# An antibody against the helical face of an HNH domain-containing protein

The antibody covers a mostly helical surface of a bacterial HNH domain-containing protein. One stretch mixes tyrosines and aliphatic side chains with charged ones, while another runs from a short loop into a second helix.

Target: MAYKNIEDRKAASKRHYYANKLKYLERNQKYRKYIKDLVRDIKEKTPCADCGVNYPYYVMDFDHLENQEKSNIISFFAQTGRVGALKLELAKCEVVCSNCHRARTHKRLE

Starting heavy and light variable domains: VH: QVKLVESGGGVVQPGRSLRLSCEASGFTDTLTFTHWVRQAPGKGLEWVAVISFGGSSKYYADSVKGRFTISRDNSKNTVFMQMDSLRAEDTAVYYCHRDGFVFKHGLDYWGQGTLVTVSS VL: DIQMTQSPSTLSASVGDRVTITCRASQFILMFLAWYQQKPGKAPKLLIYKASTLASGVPSRFSGSGSETHFTLTISSLQPDDVATYYCQEDEFLGWTFGQGTKVEIK

Structure prediction before any mutation:
Amino acid sequence: MAYKNIEDRKAASKRHYYANKLKYLERNQKYRKYIKDLVRDIKEKTPCADCGVNYPYYVMDFDHLENQEKSNIISFFAQTGRVGALKLELAKCEVVCSNCHRARTHKRLE
Amino acid sequence: QVKLVESGGGVVQPGRSLRLSCEASGFTDTLTFTHWVRQAPGKGLEWVAVISFGGSSKYYADSVKGRFTISRDNSKNTVFMQMDSLRAEDTAVYYCHRDGFVFKHGLDYWGQGTLVTVSS
Amino acid sequence: DIQMTQSPSTLSASVGDRVTITCRASQFILMFLAWYQQKPGKAPKLLIYKASTLASGVPSRFSGSGSETHFTLTISSLQPDDVATYYCQEDEFLGWTFGQGTKVEIK
């Protein structure tokens, strides 16, 4: 059961990245525009899960549903060109606007 | 009830152009990737291009880059592939494919394919 | 950039036999590998995704295993309906790469 949790997947990706750094640098450059446009497109085409309003991509966040993982894992997979891993983690998220995301964060604390 | 239908194939001379269409119906989820995959007679599968739902994210195989252009018209639920400067090696059945979307996995939709033959 | 190598190219077996096809990726693709079945004159059909998850409607005699760079598709008891060409495909990177295919025959 390799990669059954997020820390194992992240650790495996990092080990492989540093062992193959030149290949990953070339691939990341090649894919950068596509992945950036994809993330922005999802944010803009998905209404906020809480308020139902569509906003520009820079107002929208990915929020993980009931797990301990942070949105930095999405950025990591995007930056390393791991499109399959990126899509899998996005499937665990909702898109929320910054105001609703801040409200969710407050409720989770107390 | 979900259906993908390719059209626009035919016989053309080298250097000419064709435009393929992939019309989708019965889909309720609009945030999907559409791929073109081709198969030369008697050969294996070769990926050609992909476009995201919004149309801004496009990527091409090196063998067609600069000659083929993928686009979409969401009002018609149709993806197009403009194929310019066609070569004999572009002869293939062209399939369109839709996956289940970023938030869903394991969905797999293919059209029946449209044949493109490039010969004199 | 990434190469997907299948083995064997052709496989001949009897009905009821256990059949194994292997696929090797030239780079780490984690568990992001799919298996497709294609019969002559038909579009490919998804069998397995994420290395080991059966697609909807696929008979349980099909199974997949592997991770990182080495993957297998197994048919536990070959049936006449399983005569087809099988392709692995990486689903980790942009721009899919298919293996060259494995043709499975009876006898």

All structures and outcomes here are computed, not measured. Numbering is sequential along each chain. Antibody residues are marked heavy or light, and each round mutates the template, the best design so far.

## Round 1

What is light p.Asp91Asn/p.Phe93Trp predicted to do to binding? It leaves binding about the same, so the template stays. In CDR-L3, tryptophan keeps phenylalanine's contacts with target Arg27 and Tyr31, reaches Tyr24 and hydrogen-bonds to Asn28. Light 91 only grazes target Gly84 either way. Light Glu92, however, loses hydrogen bonds to the target's Gly84 and Ala85 backbone, perhaps cancelling the gain.

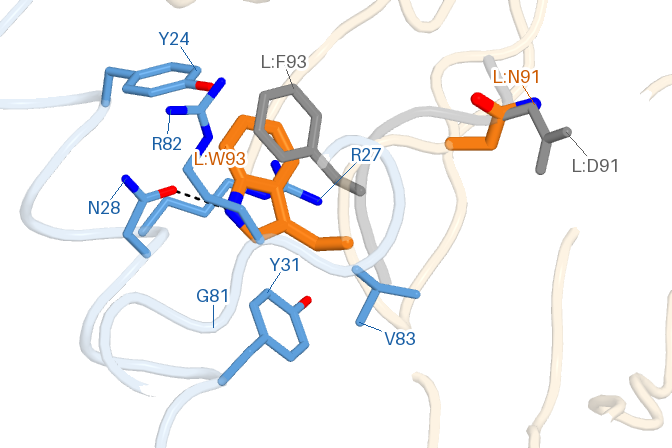
Light p.Phe93Trp and p.Asp91Asn near target Tyr24, Arg27, Asn28 and Tyr31, with old side chains gray, new ones orange and target residues blue. These views use one predicted model apiece and draw its polar contacts as dashes; a bond that most other predictions lack is treated as absent in the text.

## Round 2

Does predicted binding survive heavy p.Phe103Glu with light p.Phe32Gly? Yes, roughly intact, and the template is unchanged. Heavy 103 in CDR-H3 gives up target Leu90 and Ala91, light 32 in CDR-L1 gives up Gly84, Ala85 and Leu88, and the pose shifts. The contacts do not explain this tolerance, but neither ring seems essential.

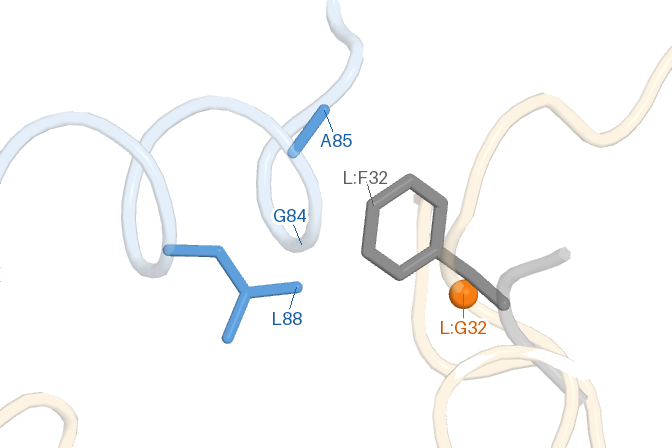
Light p.Phe32Gly beside target Gly84, Ala85 and Leu88.

## Round 3

Would heavy p.Ser57Ala with light p.Phe93Lys tighten or loosen the modelled grip? Tighten it, and this pair becomes the template. In CDR-H2, alanine trades serine's hydrogen bond to the target Leu38 backbone for packing against Asp37 and Leu38, while keeping Tyr34. Heavy Gly55 and Ser56 gain backbone hydrogen bonds to target Asp41, suggesting a better-seated loop. Light Lys93 replaces ring packing on target Arg27 and Tyr31 with a hydrogen bond to the Thr80 backbone. Either mutation could be responsible.

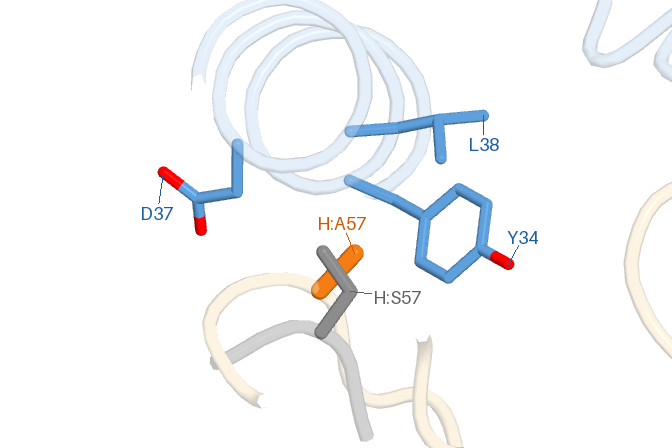
Heavy p.Ser57Ala beside target Tyr34, Asp37 and Leu38.

## Round 4

Might the heavy p.Phe33Leu/p.Ala57Ser variant be expected to bind more poorly? Yes, poorer binding is expected, and it is dropped. In CDR-H1, leucine still touches target Leu38 but misses Lys87, which the longer phenylalanine also reaches. Restoring heavy Ser57 removes its contact with target Asp37, and the newly gained backbone bonds to Asp41 disappear. Both changes plausibly contribute.

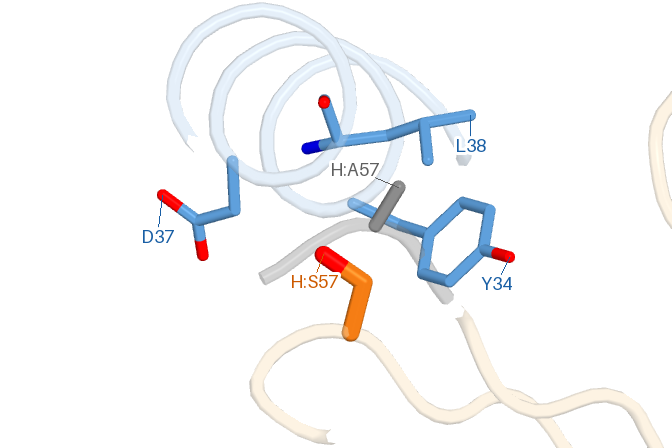
Heavy p.Ala57Ser beside target Tyr34, Asp37 and Leu38.

## Round 5

Say we engineer heavy p.Gly55Asp/p.Lys104Arg: gain, loss or no real change in predicted binding? No real change, so the template stands. Heavy Asp55 loses glycine's backbone bond to target Asp41, as do heavy Gly54 and Ser56. Heavy Ala57 forms one instead, and heavy Phe53 settles against target Asp41 and Ile42, which may compensate. Heavy 104 has no lasting target contact with either side chain.

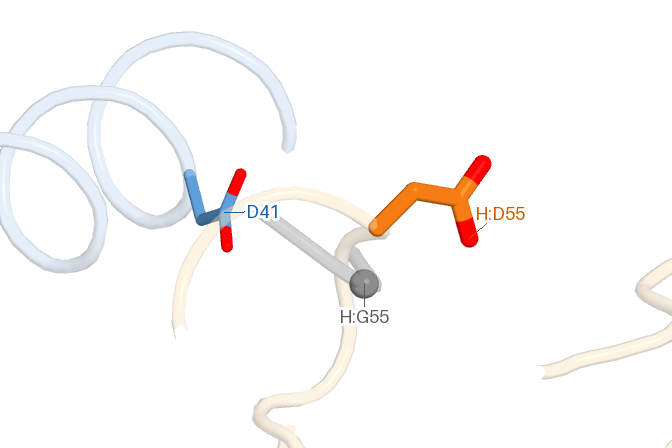
Heavy p.Gly55Asp beside target Asp41.

## Round 6

How does heavy p.Phe33Ser/p.Phe101Trp alter predicted recognition of the target? Recognition worsens, and the pair is discarded. Heavy Phe33 lies against target Leu38 and Lys87, whereas serine merely brushes Tyr34 and Leu38. In CDR-H3, Phe101 rests on target Ile42, Lys87 and Leu90, but tryptophan finds no stable contact. One replacement seems too small for this hydrophobic patch and the other may be too large.

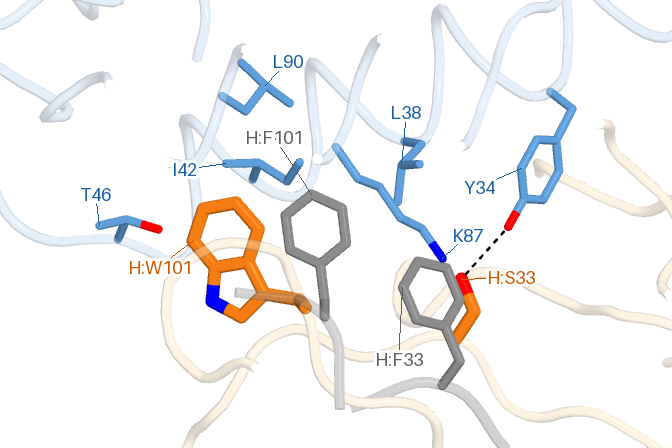
Heavy p.Phe101Trp and p.Phe33Ser near target Leu38, Ile42, Lys87 and Leu90.

## Round 7

What does heavy p.Gly55Ala with light p.Glu92Gln do to modelled binding? It impairs binding and is not kept. Light Glu92 makes a salt bridge with target Arg82 and hydrogen bonds to the backbone of Val83, Gly84 and Ala85. Neutral glutamine loses all of these. Heavy Ala55 also loses a backbone bond to target Asp41. Since round 5 tolerates that loss, the missing light-chain charge is the likelier cause.

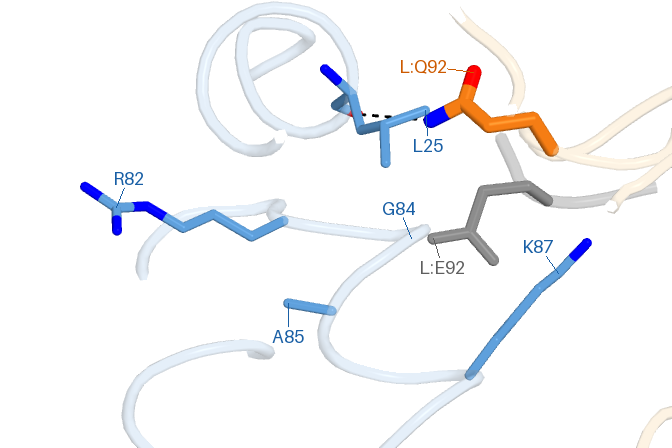
Light p.Glu92Gln near target Arg82, Gly84, Ala85 and Lys87.

## Round 8

Does predicted binding come through heavy p.Ala57Tyr with light p.Leu94His intact? No, it weakens, and the template stays. Heavy Tyr57 loses target Asp37, and its bulk may displace the loop, since heavy Ser56 loses its backbone bond to Asp41. In CDR-L3, histidine keeps leucine's packing on target Tyr31, Tyr34 and Val83 and adds Ile35, but forfeits a backbone hydrogen bond with Gly81.

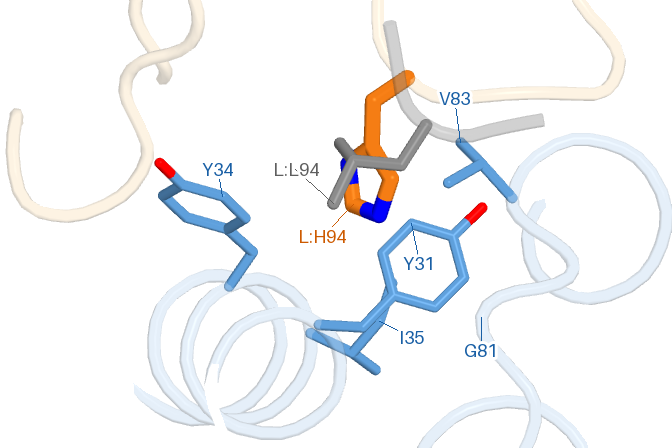
Light p.Leu94His among target Tyr31, Tyr34, Ile35, Gly81 and Val83.

## Round 9

Would heavy p.Ser52Asn/p.Ser56Asn tighten or loosen the predicted hold? Loosen it greatly, so the variant is rejected. Both CDR-H2 serines hydrogen-bond to target Asp41 in the template. Longer amides might crowd this arrangement, but the variant cannot be placed reliably on the target, so its contacts are unknown and neither mutation can be singled out.

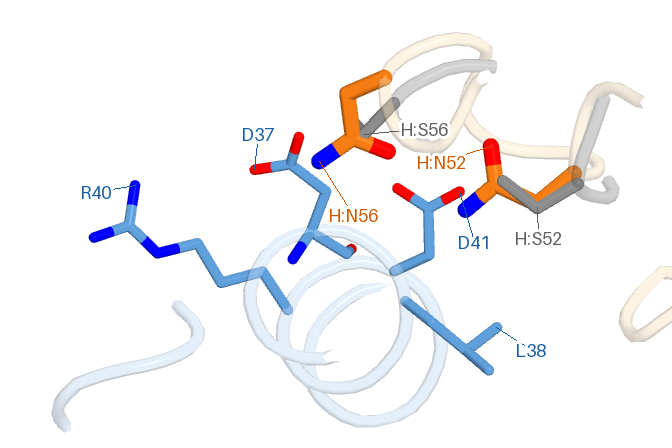
Heavy p.Ser56Asn and p.Ser52Asn, laid onto the template's pose, near target Asp37, Leu38, Arg40 and Asp41.

## Round 10

Might light p.Phe32Leu/p.Glu92Asp be expected to bind more poorly? No, it is predicted to bind better and becomes the template. Leucine covers target Gly84, Ala85 and Leu88 just as phenylalanine does. Aspartate preserves the salt bridge to target Arg82 and the neighbouring backbone bonds. The smaller side chains may fit more comfortably, but the unchanged contacts cannot explain the gain.

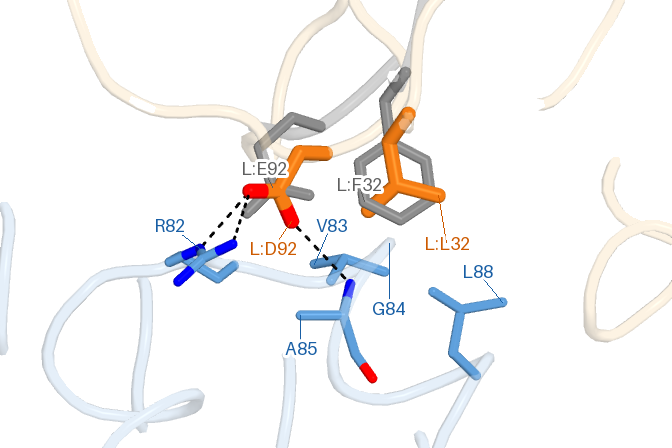
Light p.Glu92Asp and p.Phe32Leu beside target Arg82, Val83, Gly84, Ala85 and Leu88.

## Round 11

Say we introduce heavy p.Phe53Gln with light p.Lys50Tyr: is a gain, a loss or no real change predicted? A loss, and both are dropped. Heavy Phe53 leans on target Lys45, whose long hydrocarbon stem suits a ring, while glutamine only skims Asp41. In CDR-L2, Tyr50 packs against target Leu88 more fully than lysine does, but light Leu32 loses that same residue. Light Asp92 and Lys93 each lose a bond to the target backbone too.

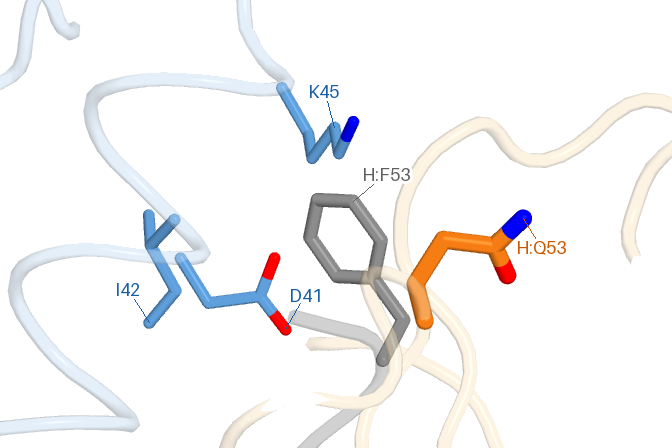
Heavy p.Phe53Gln near target Asp41, Ile42 and Lys45.

## Round 12

How does heavy p.Ser52Pro with light p.Leu94Glu alter modelled recognition? It worsens, leaving the template in place. Proline packs on target Tyr34 and Leu38 but has no hydroxyl to offer Asp41. Light Glu94 retains only target Tyr31, losing Tyr34, Val83 and the Gly81 bond. A hydrogen-bond donor is removed at one site and a charge enters hydrophobic surroundings at the other, and either could hurt.

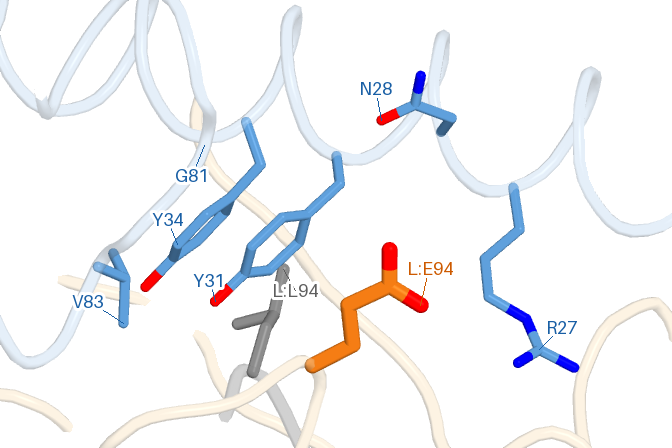
Light p.Leu94Glu near target Tyr31, Tyr34, Gly81 and Val83.

## Round 13

What is light p.Asp92Lys/p.Leu94Phe expected to do to binding? It impairs binding and is set aside. Lysine reverses the charge facing target Arg82, and the salt bridge and backbone bonds vanish. Light Phe94 spreads further than leucine, adding target Ile35, Leu38 and Lys87, but loses the Gly81 bond. The extra packing apparently cannot replace this polar network.

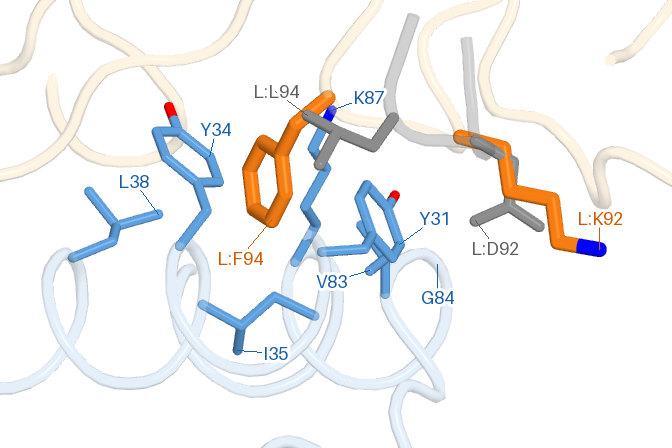
Light p.Leu94Phe and p.Asp92Lys near target Tyr31, Tyr34, Ile35, Leu38, Val83 and Lys87.

## Round 14

Does predicted binding survive light p.Leu32Trp/p.Leu94Tyr intact? No, it weakens sharply, and the template stands. Light Trp32 hydrogen-bonds to the target Gly84 backbone and packs on Lys87 and Leu88, but light Tyr94 keeps only Tyr31. Light Asp92 and Lys93 lose their bonds to target Ala85 and Thr80. Together, the large rings may push CDR-L3 out of position.

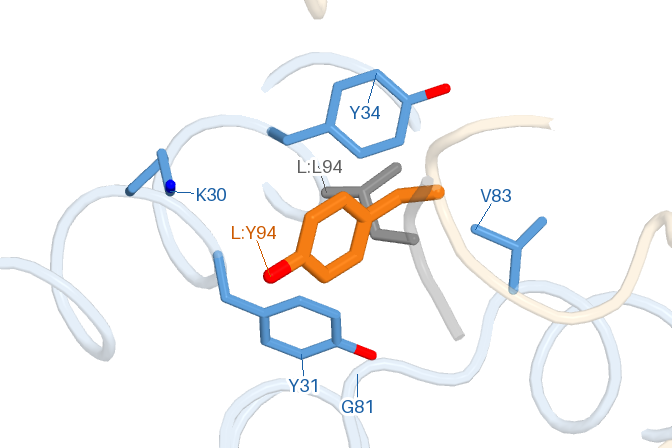
Light p.Leu94Tyr near target Tyr31, Tyr34, Gly81 and Val83.

## Round 15

Would heavy p.Ser56Asn/p.Phe103Met tighten or loosen the computed grip? Tighten it, giving a new template. Heavy Ser56 by now only grazes target Asp37 and Asp41, whereas asparagine packs on both and bonds to Asp41 through side chain and backbone. Heavy 103 goes from no lasting contact to brushing target Leu88, so asparagine is the likelier contributor. This casts suspicion on heavy Asn52 in round 9, although the templates differ.

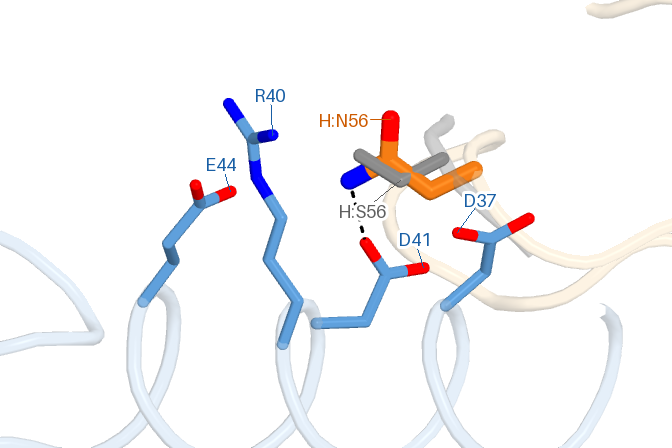
Heavy p.Ser56Asn near target Asp37, Arg40, Asp41 and Glu44.

## Round 16

Might heavy p.Gly54Lys/p.Gly100Leu be expected to bind more poorly? Yes, far poorer binding is expected, and it is rejected. Heavy Lys54 keeps the backbone bond to target Asp41 and adds packing on Asp41 and Glu44, while heavy 100 has no stable target contact either way. Heavy Phe53 loses target Leu38, and light Lys93 loses Tyr31 and Thr80. These losses hardly explain so large a drop, but the glycines may permit loop shapes that other residues resist.

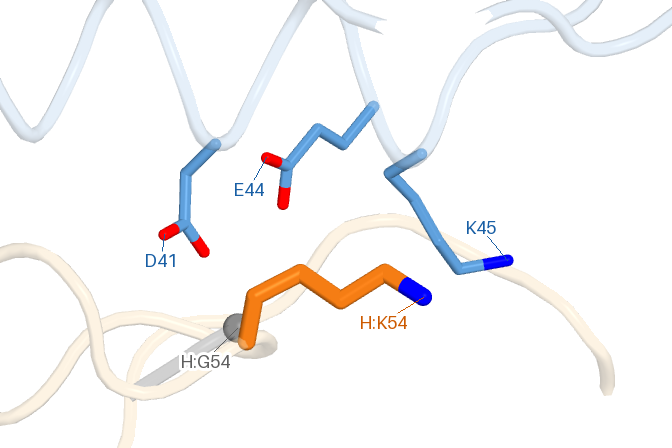
Heavy p.Gly54Lys near target Asp41, Glu44 and Lys45.

## What this target wants

The best design comes from round 15 and carries heavy p.Ser56Asn/p.Ser57Ala/p.Phe103Met and light p.Phe32Leu/p.Glu92Asp/p.Phe93Lys. It is predicted to bind far better than the starting antibody, with moderate confidence in the modelled interface.

Final sequences: VH: QVKLVESGGGVVQPGRSLRLSCEASGFTDTLTFTHWVRQAPGKGLEWVAVISFGGNAKYYADSVKGRFTISRDNSKNTVFMQMDSLRAEDTAVYYCHRDGFVMKHGLDYWGQGTLVTVSS VL: DIQMTQSPSTLSASVGDRVTITCRASQFILMLLAWYQQKPGKAPKLLIYKASTLASGVPSRFSGSGSETHFTLTISSLQPDDVATYYCQEDDKLGWTFGQGTKVEIK

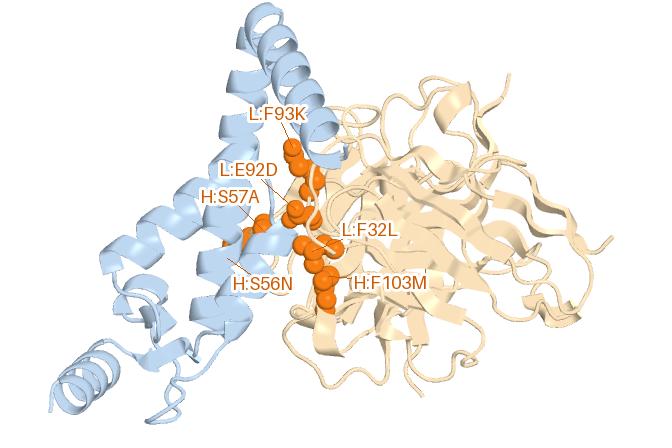
The final complex, with the target pale blue, the antibody pale orange and side chains that differ from the start as orange spheres.

The predictions favor two polar anchors. Target Asp41 takes hydrogen bonds from heavy Ser52, Asn56 and the backbone of Gly54 and Gly55, with a small alanine alongside at heavy 57. Target Arg82 and the adjoining backbone suit an acid at light 92, with light Lys93 bonding to Thr80.

Around these anchors, they favor well-fitted hydrophobic side chains: phenylalanines at heavy 33, 53 and 101 over target Leu38, Ile42, Lys45 and Lys87, and leucine at light 94 against Tyr31, Tyr34 and Val83. Leucine suffices at light 32, and heavy 103 is permissive.

Because mutations come in pairs, individual blame remains uncertain. Still, the predictions argue against removing the acid at light 92, shrinking heavy 33, enlarging heavy 57, replacing heavy Ser52 or light Leu94, and giving up heavy Gly54 and Gly100 together.